# An antibody Fv against the tyrosine loop of Veg protein

A tyrosine in a loop between two strands was the most distinctive residue of this site on Veg protein, from Eubacteriales. The neighbouring strands offered a lysine and several aliphatic side chains to the binder, an antibody Fv of 223 residues.

Target: MAVQQADINRVRASVSGQLGNKVMIQLDRGRNRVDIQEGVIKGAYPSVFTILVDDENEKNPPQLLSFSYADVLTRDIRMKLC

Starting design: VH: QVQLQESGPGLVKPSETLSLTCTVSGFSISGIEYHWVRQAPGKGLEWLGVIHKLGSALYNTPFTSRLTISVDTSKNQFSLKLSSVTAADTAVYYCAREQGLGFEHWGQGTLVTVSS VL: EIVLTQSPDFQSVTPKEKVTITCRASQSVRNYLHWYQQKPDQSPKLLIKHASTLASGIPSRFSGSGSGTDFTLTINSLEAEDAATYYCQQDLYQPETFGQGTKLEIK

Predicted complex (target, then binder):
């Protein structure tokens, strides 16, 4: 199914409206692998957004993950507000 | 040990374009946001903008019409172009890298003077 | 745009004394407030990240506290090498902003 610009624009607006909020993210890694992590929506760029995820070991620095808005539409990342 | 180094001309004429490059060296798997910050002589720090390593950028409002930030990931470089400069753009320009919580790594800074 | 207002603008201090610098945000930045030290002719150096976490390599005499709109940087026993300008910075909202700076000098 083709991803339309209007749908991308809606996802961008939604992500931008949630800057600083905690989300649960589910990553489809393929091959029946799914990762579930908690993060904070940290940045909303024109074409990408970022989520800051704490490491399970508190001594490690947090990681900044990057996604396109299309990744939400293709369900490569699924997000739920906490 | 991530290191950043600014390079470019130290003198730019009014109305021309100020152009700087920041070269990033060292290894990091989590640093993906690169910033430009400037400081006029005797003044405070002013955030100019940020670029994601995939090429998407955000700019401080006063600069949206004059500022372009770009990235060349194959060279580990990102660049700043500021058009139509005036004496008010004279400043030390810093590049900086953020890993989500503050600027852990800064370049040494380069003074750019805008003068006839 | 989030305005960060530091207090004081300038302070002349005696070694070994406790120094407190404040930063007030015009609206809540939660804990996304960072502190930097800048010595003359040098780049800023990150001291405190996320309101209260000491950055790597920073002496324990530095500490940060606060959340929301009111933040404090504390130097518990001032050393001569701490003469510098200190900036707070928020990075929750774009554009990112810095406070106007607080200059510390040694008496």
């Amino acid at each position: 199914m083709a991803v339309q610009q209007a749908d991308i624009n809606r996802v961008r607006a939604s992500v931008s409206g949630q800057l600083g909020n905690k989300v649960m993210i589910q990553l489809d890694r393929g091959r029946n692998r799914v990762d579930i992590q908690e993060g904070v929506i940290k940045g909303a760029y024109p074409s990408v957004f970022t989520i800051l995820v704490d490491d399970e070991n508190e001594k490690n620095p947090p990681q900044l993950l990057s996604f396109s808005y299309a990744d939400v539409l293709t369900r490569d990342i699924r997000m739920k507000l906490c | 040990q991530v290191q950043l180094q600014e390079s470019g001309p130290g003198l730019v004429k009014p109305s021309e374009t100020l152009s700087l490059t920041c070269t990033v060296s060292g290894f990091s798997i989590s640093g993906i946001e690169y910033h430009w910050v400037r400081q006029a002589p005797g003044k405070g720090l002013e955030w100019l903008g940020v670029i994601h390593k995939l090429g998407s950028a955000l700019y401080n409002t006063p600069f949206t019409s004059r500022l372009t930030i770009s990235v060349d990931t194959s060279k580990n470089q990102f660049s700043l172009k500021l058009s139509s400069v005036t004496a008010a753009d004279t400043a030390v320009y810093y590049c900086a890298r953020e890993q989500g919580l503050g600027f852990e790594h800064w370049g040494q800074g380069t003074l750019v003077t805008v003068s006839s | 745009e989030i305005v960060l207002t530091q207090s004081p603008d300038f302070q002349s201090v005696t070694p070994k004394e406790k120094v407190t610098i404040t930063c007030r945000a015009s609206q809540s930045v939660r804990n996304y407030l960072h502190w930097y030290q800048q010595k003359p002719d040098q780049s800023p150096k990150l001291l405190i990240k996320h309101a209260s976490t000491l950055a790597s390599g920073i002496p324990s005499r530095f500490s940060g506290s606060g959340s929301g709109t009111d933040f404090t940087l504390t130097i518990n026993s001032l050393e001569a090498e701490d003469a510098a300008t200190y900036y707070c910075q928020q990075d929750l909202y774009q554009p990112e902003t810095f406070g106007q700076g607080t200059k510390l000098e040694i008496k």

Every statement about binding here rests on a prediction, with structures and outcomes alike computed rather than measured. Numbering is sequential along each chain and follows no antibody scheme. Binder residues are marked VH or VL, and unmarked ones belong to the target. Each design was built on and compared with the template, meaning the best design so far, initially the starting Fv.

## Design 1: VH S30Y, H52V, S56F and L58V

The predicted effect of these substitutions was strongly negative. In the template, VH H52, VH S56 and VH L58 of CDR-H2 all lay against target Y45, with the histidine hydrogen bonded to S66 and the serine to S47. VH S30 had no steady partner. The variant could not be placed reliably. Valine and phenylalanine cannot make those side-chain hydrogen bonds, which may have mattered, but no single cause was isolated.

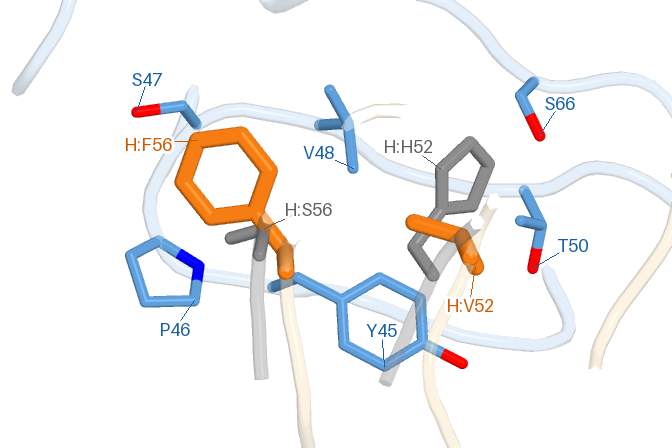
VH S56F and VH H52V near Y45, S47 and S66, with old side chains gray, new ones orange and target residues blue. Here and below, any dashes link polar atoms that lie close in one sampled model; the text goes by what most predictions agree on, which may be fewer bonds.

## Design 2: VH E33M and L101V

This pair was predicted to be neutral, and the template stayed. In CDR-H1, methionine kept the packing of VH E33 against Y45 but lost its hydrogen bond to that tyrosine and its contact with L64. In CDR-H3, valine only grazed L52 and P62, where VH L101 had rested. VH H52 and VH S56 also lost their packing against Y45. The contacts did not explain why these losses cost so little.

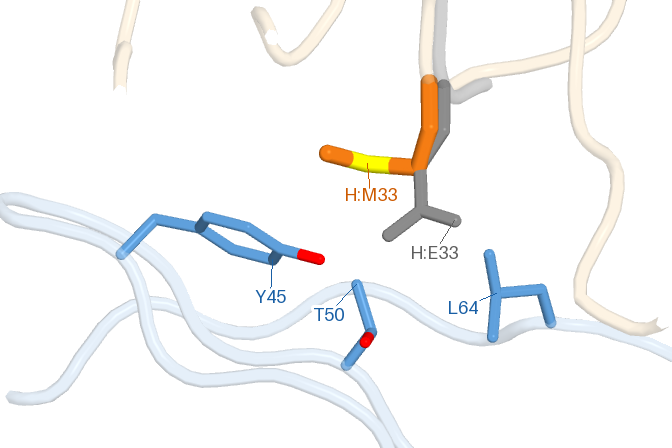
VH E33M beside target Y45, T50 and L64.

## Design 3: VH S56R and A57G, VL R30Y and L92F

Together these were predicted to be highly deleterious. VH S56 had hydrogen bonded to S47, and VH A57 had brushed Y45 and P46. VL R30 had bonded to the backbone of G20, with VL L92 lying against that glycine. No dependable pose emerged. Bulkier groups may fit poorly so close to the target's main chain.

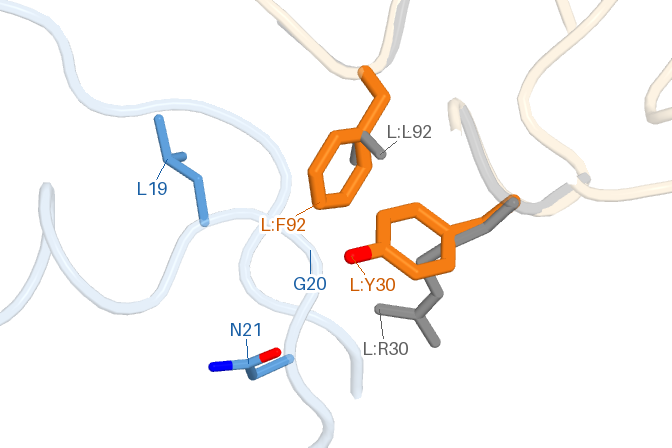
VL R30Y and VL L92F, overlaid on the template's pose, near target L19, G20 and N21.

## Design 4: VH E33R, E98L and G100K, VL D91E

A large negative effect was predicted for this set. Target K42 had formed salt bridges with VH E98 and VL D91, VH G100 had sat just within its reach, and VH E33 had bonded to Y45. The new complex was too uncertain to read. Removing two acids and adding two bases plausibly made the binder less welcoming to a lysine.

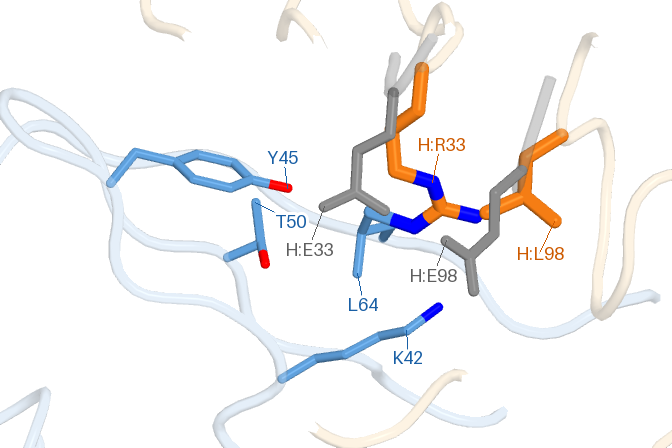
VH E33R and VH E98L with target K42, Y45 and L64.

## Design 5: VH E33T, S56L, G100V and L101A

The predicted effect was sharply negative, and no trustworthy pose remained. Leucine could not reproduce the hydrogen bonds from VH S56 to S47. Threonine and alanine shortened side chains that had reached Y45 and L52, respectively, while VH G100 had made only glancing contacts. The blame could not be divided among the four substitutions.

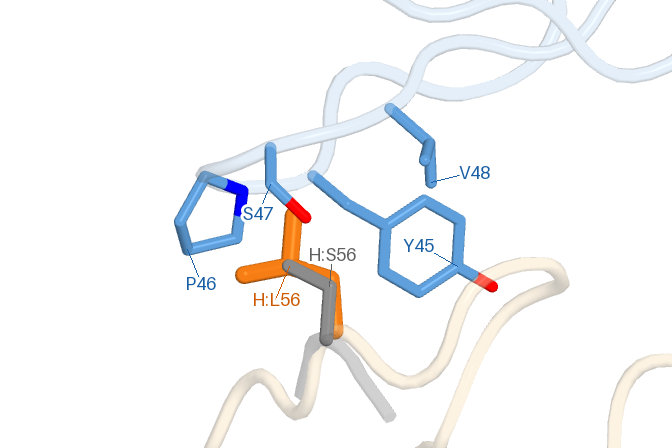
VH S56L, superposed on the template's pose, beside target Y45, P46 and S47.

## Design 6: VH L58R, E98R and L101F, VL Y32S

This combination was predicted to be severely deleterious. It altered the packing of VH L58 on Y45 and P46, of VH L101 on L52 and P62, and of VL Y32 on V40 and K42. It also put a positive charge where VH E98 had paired with K42. Repulsion was a reasonable suspect, though there was no reliable model in which to check it.

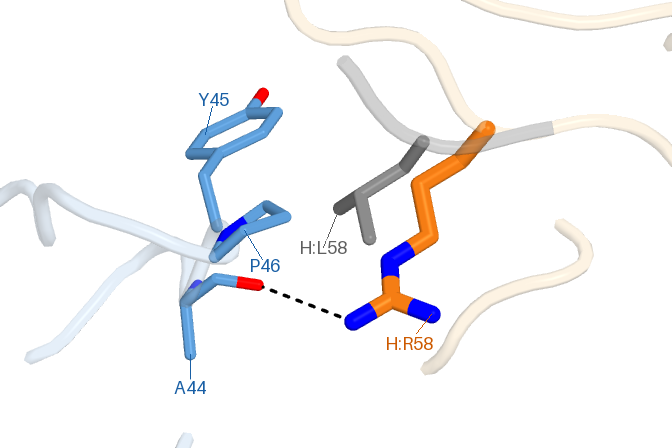
VH L58R next to target A44, Y45 and P46.

## Design 7: VH H52W, VL R30K

For this pair the predicted effect was strongly negative, with the binding mode left unresolved. VH H52 had fitted against Y45, V48 and S66, hydrogen bonding to the last, and an indole may have been too large for that space. Lysine kept the charge of VL R30, the partner of the G20 backbone. This design alone could not separate the two.

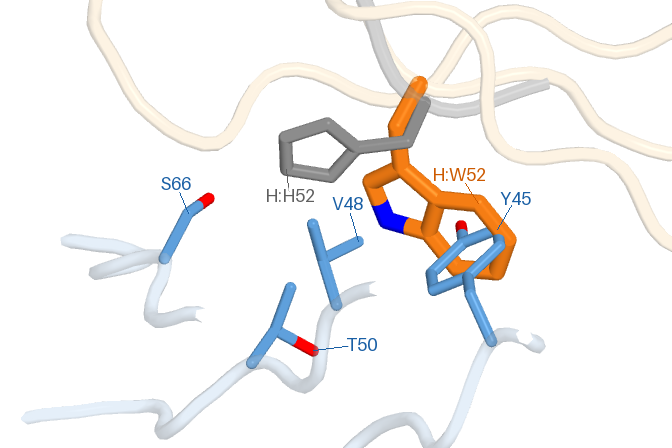
VH H52W, laid onto the template's pose, among target Y45, V48, T50 and S66.

## Design 8: VH S56T and L58N

These substitutions were predicted to be neutral and were not kept. Threonine retained a hydroxyl, the packing on Y45 and a hydrogen bond to S47, though not the one to its backbone. Asparagine stayed against Y45 and traded leucine's contact with P46 for a bond to the A44 backbone. Elsewhere, VL R30 gained a bond to N21 and VH H52 lost its packing on S66. Gains and losses apparently cancelled.

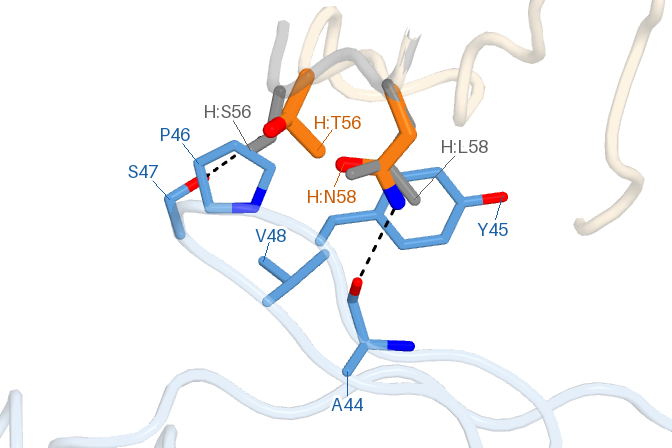
VH S56T and VH L58N along target A44, Y45, P46 and S47.

## Design 9: VH I32W

On its own, VH I32W was predicted to be deleterious. The CDR-H1 isoleucine had made an aliphatic contact with L64 on a target strand. Tryptophan is also hydrophobic, but it gave no convincing pose, so its size or shape was probably the difficulty.

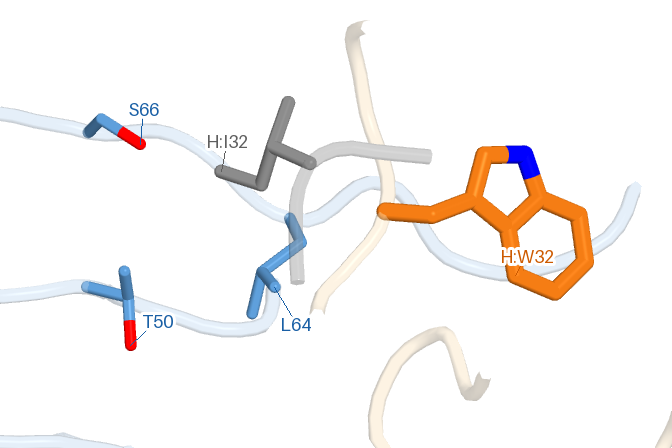
VH I32W facing target T50, L64 and S66.

## Design 10: VH S56G, A57V and L101F, VL Y32V

The predicted effect was large and negative. Glycine removed the hydroxyl that had engaged S47, and valine added bulk next door. The other two substitutions reshaped side chains that had covered L52 and P62, and V40 and K42. With the Fv's placement uncertain, lost hydrogen bonds could not be distinguished from poor hydrophobic fit.

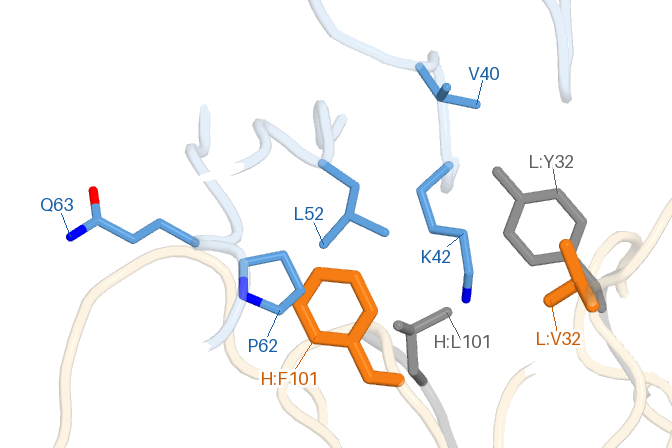
VH L101F and VL Y32V, overlaid on the template's pose, with target V40, K42, L52 and P62.

## Design 11: VH S56V

This single substitution was predicted to be strongly deleterious. Serine had touched Y45 and hydrogen bonded to both the side chain and backbone of S47, whereas valine yielded no credible complex. Threonine, nearly the same shape as valine, had been tolerated in design 8 alongside VH L58N. The comparison suggested that this part of the target loop needed a side-chain oxygen as its partner.

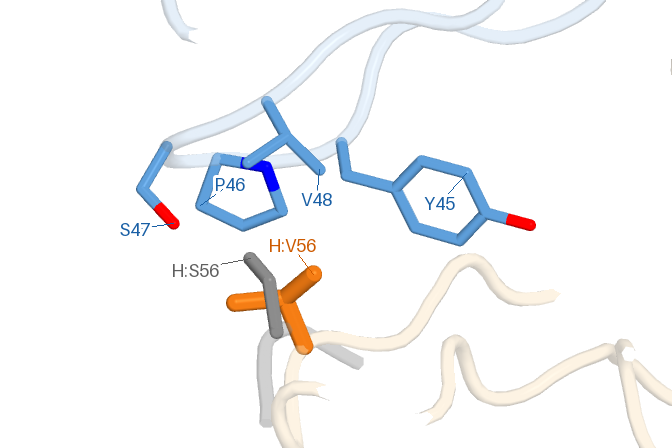
VH S56V beside target Y45, P46, S47 and V48.

## Design 12: VH I32V, E33N, V50F and S56A

A strongly negative effect was predicted here. VH I32 and VH E33 had both reached L64, while VH E33, VH V50 and VH S56 had helped enclose Y45. The variant's contacts could not be established. Alanine's lack of an oxygen for S47 fitted the lesson of design 11, but the other substitutions could also have contributed.

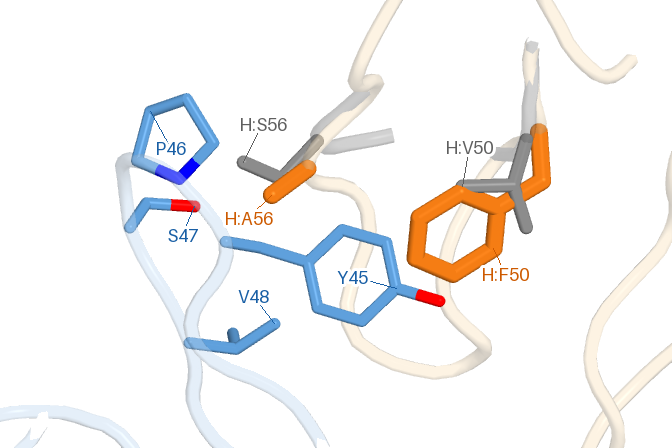
VH S56A and VH V50F, superposed on the template's pose, near target Y45 and S47.

## Design 13: VH L58I, VL L92S

The two were predicted to be very deleterious, leaving no well-defined pose. VH L58 had lain across Y45 and P46, and VL L92 of CDR-L3 against G20. Isoleucine moves the branch point toward the backbone, and serine gives up most of leucine's nonpolar surface. Either might have spoiled a close fit.

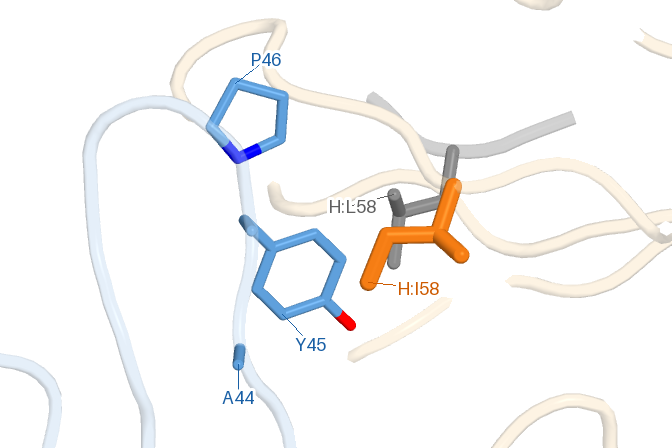
VH L58I against target A44, Y45 and P46.

## Design 14: VH V50F

Taken alone, VH V50F had a strongly negative predicted effect. The CDR-H2 valine had sat directly against Y45, and with phenylalanine the complex could no longer be modelled with confidence. The added ring most likely competed for the space the tyrosine occupied.

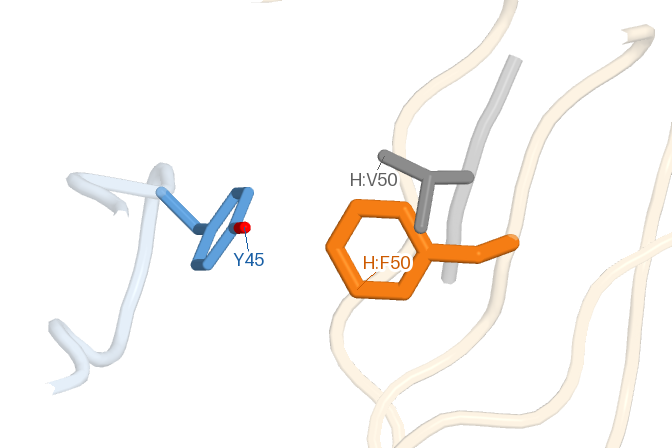
VH V50F beside target Y45.

## Design 15: VL R30K

VL R30K was predicted to be beneficial, and this design became the template. The CDR-L1 lysine kept arginine's hydrogen bond to the G20 backbone, and it also packed against G20 and bonded to N21. VH H52 meanwhile lost its packing on S66. The compact amine may have suited this spot better than a broad guanidinium. The result also pointed to VH H52W as the problem in design 7.

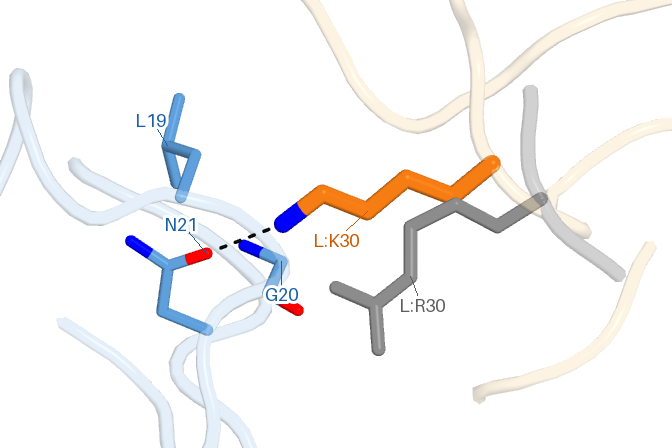
VL R30K with target L19, G20 and N21.

## Design 16: VH L54S, S56D and G100V, VL Y32F

The predicted effect was positive, and all four joined VL R30K in the template. VH D56 kept serine's hydrogen bonds to S47 and extended its packing from Y45 to P46 and S47. A short carboxylate is well suited to accepting bonds from a loop's amides and hydroxyls. VH S54, like the leucine before it, only skimmed V48.

VH V100 exchanged glycine's backbone bond to K42, present in the preceding template, for packing on P62 and Q63. VL F32 touched V40, K42 and L52, where that template's tyrosine had packed only on K42. VH E33 gained a salt bridge to K42 and left L64, and VH L101 also reached K42. Broader nonpolar contact may have helped, but no substitution could be credited alone.

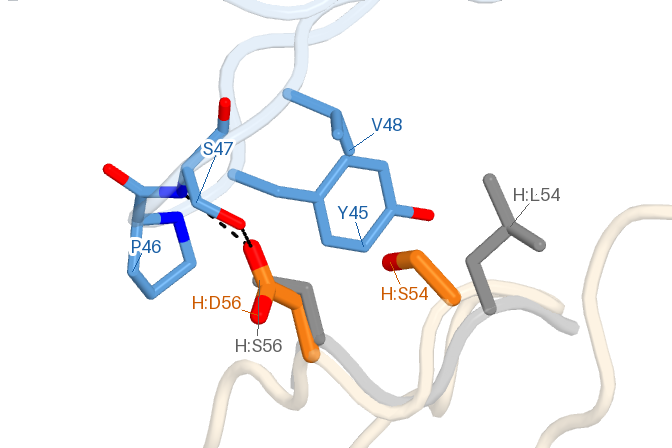
VH S56D and VH L54S along target Y45, P46, S47 and V48.

## Design 17: VH E98S and F103L

This CDR-H3 pair was predicted to be beneficial and was carried forward. Serine gave up the salt bridge from VH E98 to K42 and found no lasting partner, and neither residue at VH 103 made steady contact with the target. K42 also lost its salt bridge with VH E33 and its packing with VH L101, but gained a hydrogen bond to the backbone of VL D91. These contacts did not readily explain the gain, which may have come from how the loop settled within the Fv.

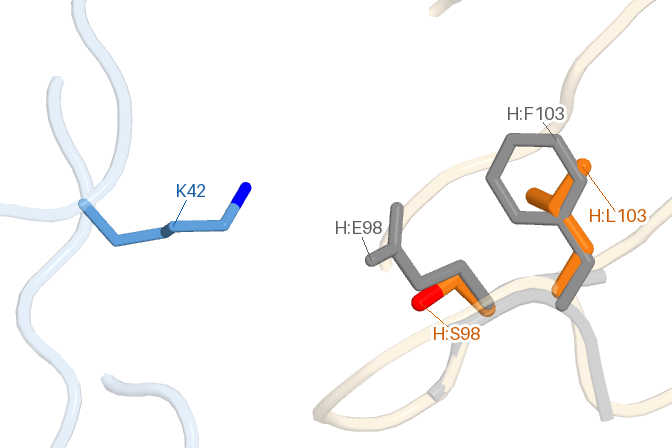
VH E98S and VH F103L with target K42.

## The combined substitutions

Design 17 was the best overall, carrying VH L54S, S56D, E98S, G100V and F103L with VL R30K and Y32F. Their predicted effect relative to the starting Fv was strongly positive, and the interface was modelled with confidence.

Final design: VH: QVQLQESGPGLVKPSETLSLTCTVSGFSISGIEYHWVRQAPGKGLEWLGVIHKSGDALYNTPFTSRLTISVDTSKNQFSLKLSSVTAADTAVYYCARSQVLGLEHWGQGTLVTVSS VL: EIVLTQSPDFQSVTPKEKVTITCRASQSVKNFLHWYQQKPDQSPKLLIKHASTLASGIPSRFSGSGSGTDFTLTINSLEAEDAATYYCQQDLYQPETFGQGTKLEIK

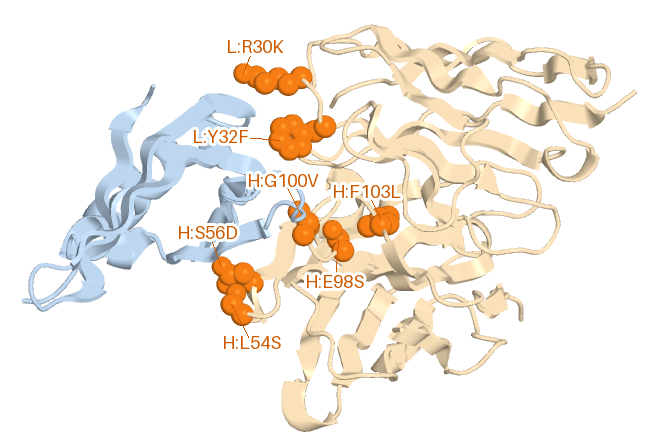
The whole final complex, with the target pale blue, the binder pale orange and side chains that differ from the start as orange spheres.

## What this target wanted from a binder

The predictions favored a close enclosure of target Y45 by VH E33, VH V50, VH H52 and VH L58, although methionine at VH 33 and asparagine at VH 58 were tolerated in pairs of substitutions. Beside it, VH 56 called for a short, oxygen-bearing side chain able to hydrogen bond to S47. Serine, threonine and aspartate all served, and the final aspartate reached the backbone of both S47 and V48.

At target K42, the favored arrangement kept the acid of VL D91 and an aromatic ring at VL 32, while the salt bridge from VH E98 was dispensable, at least alongside VH F103L. Lysine was preferred to arginine at VL 30, facing G20 and N21. Hydrophobic packing completed the interface, with VH I32 on L64, VH V100 on P62 and Q63, VH L101 on L52, and VL L92 and VL Y93 on L19.

The predictions argued most clearly against large aromatics at VH 32, VH 50 and VH 52, and against a nonpolar side chain at VH 56. Added positive charge near K42 also looked best avoided, though it was only tried together with other substitutions.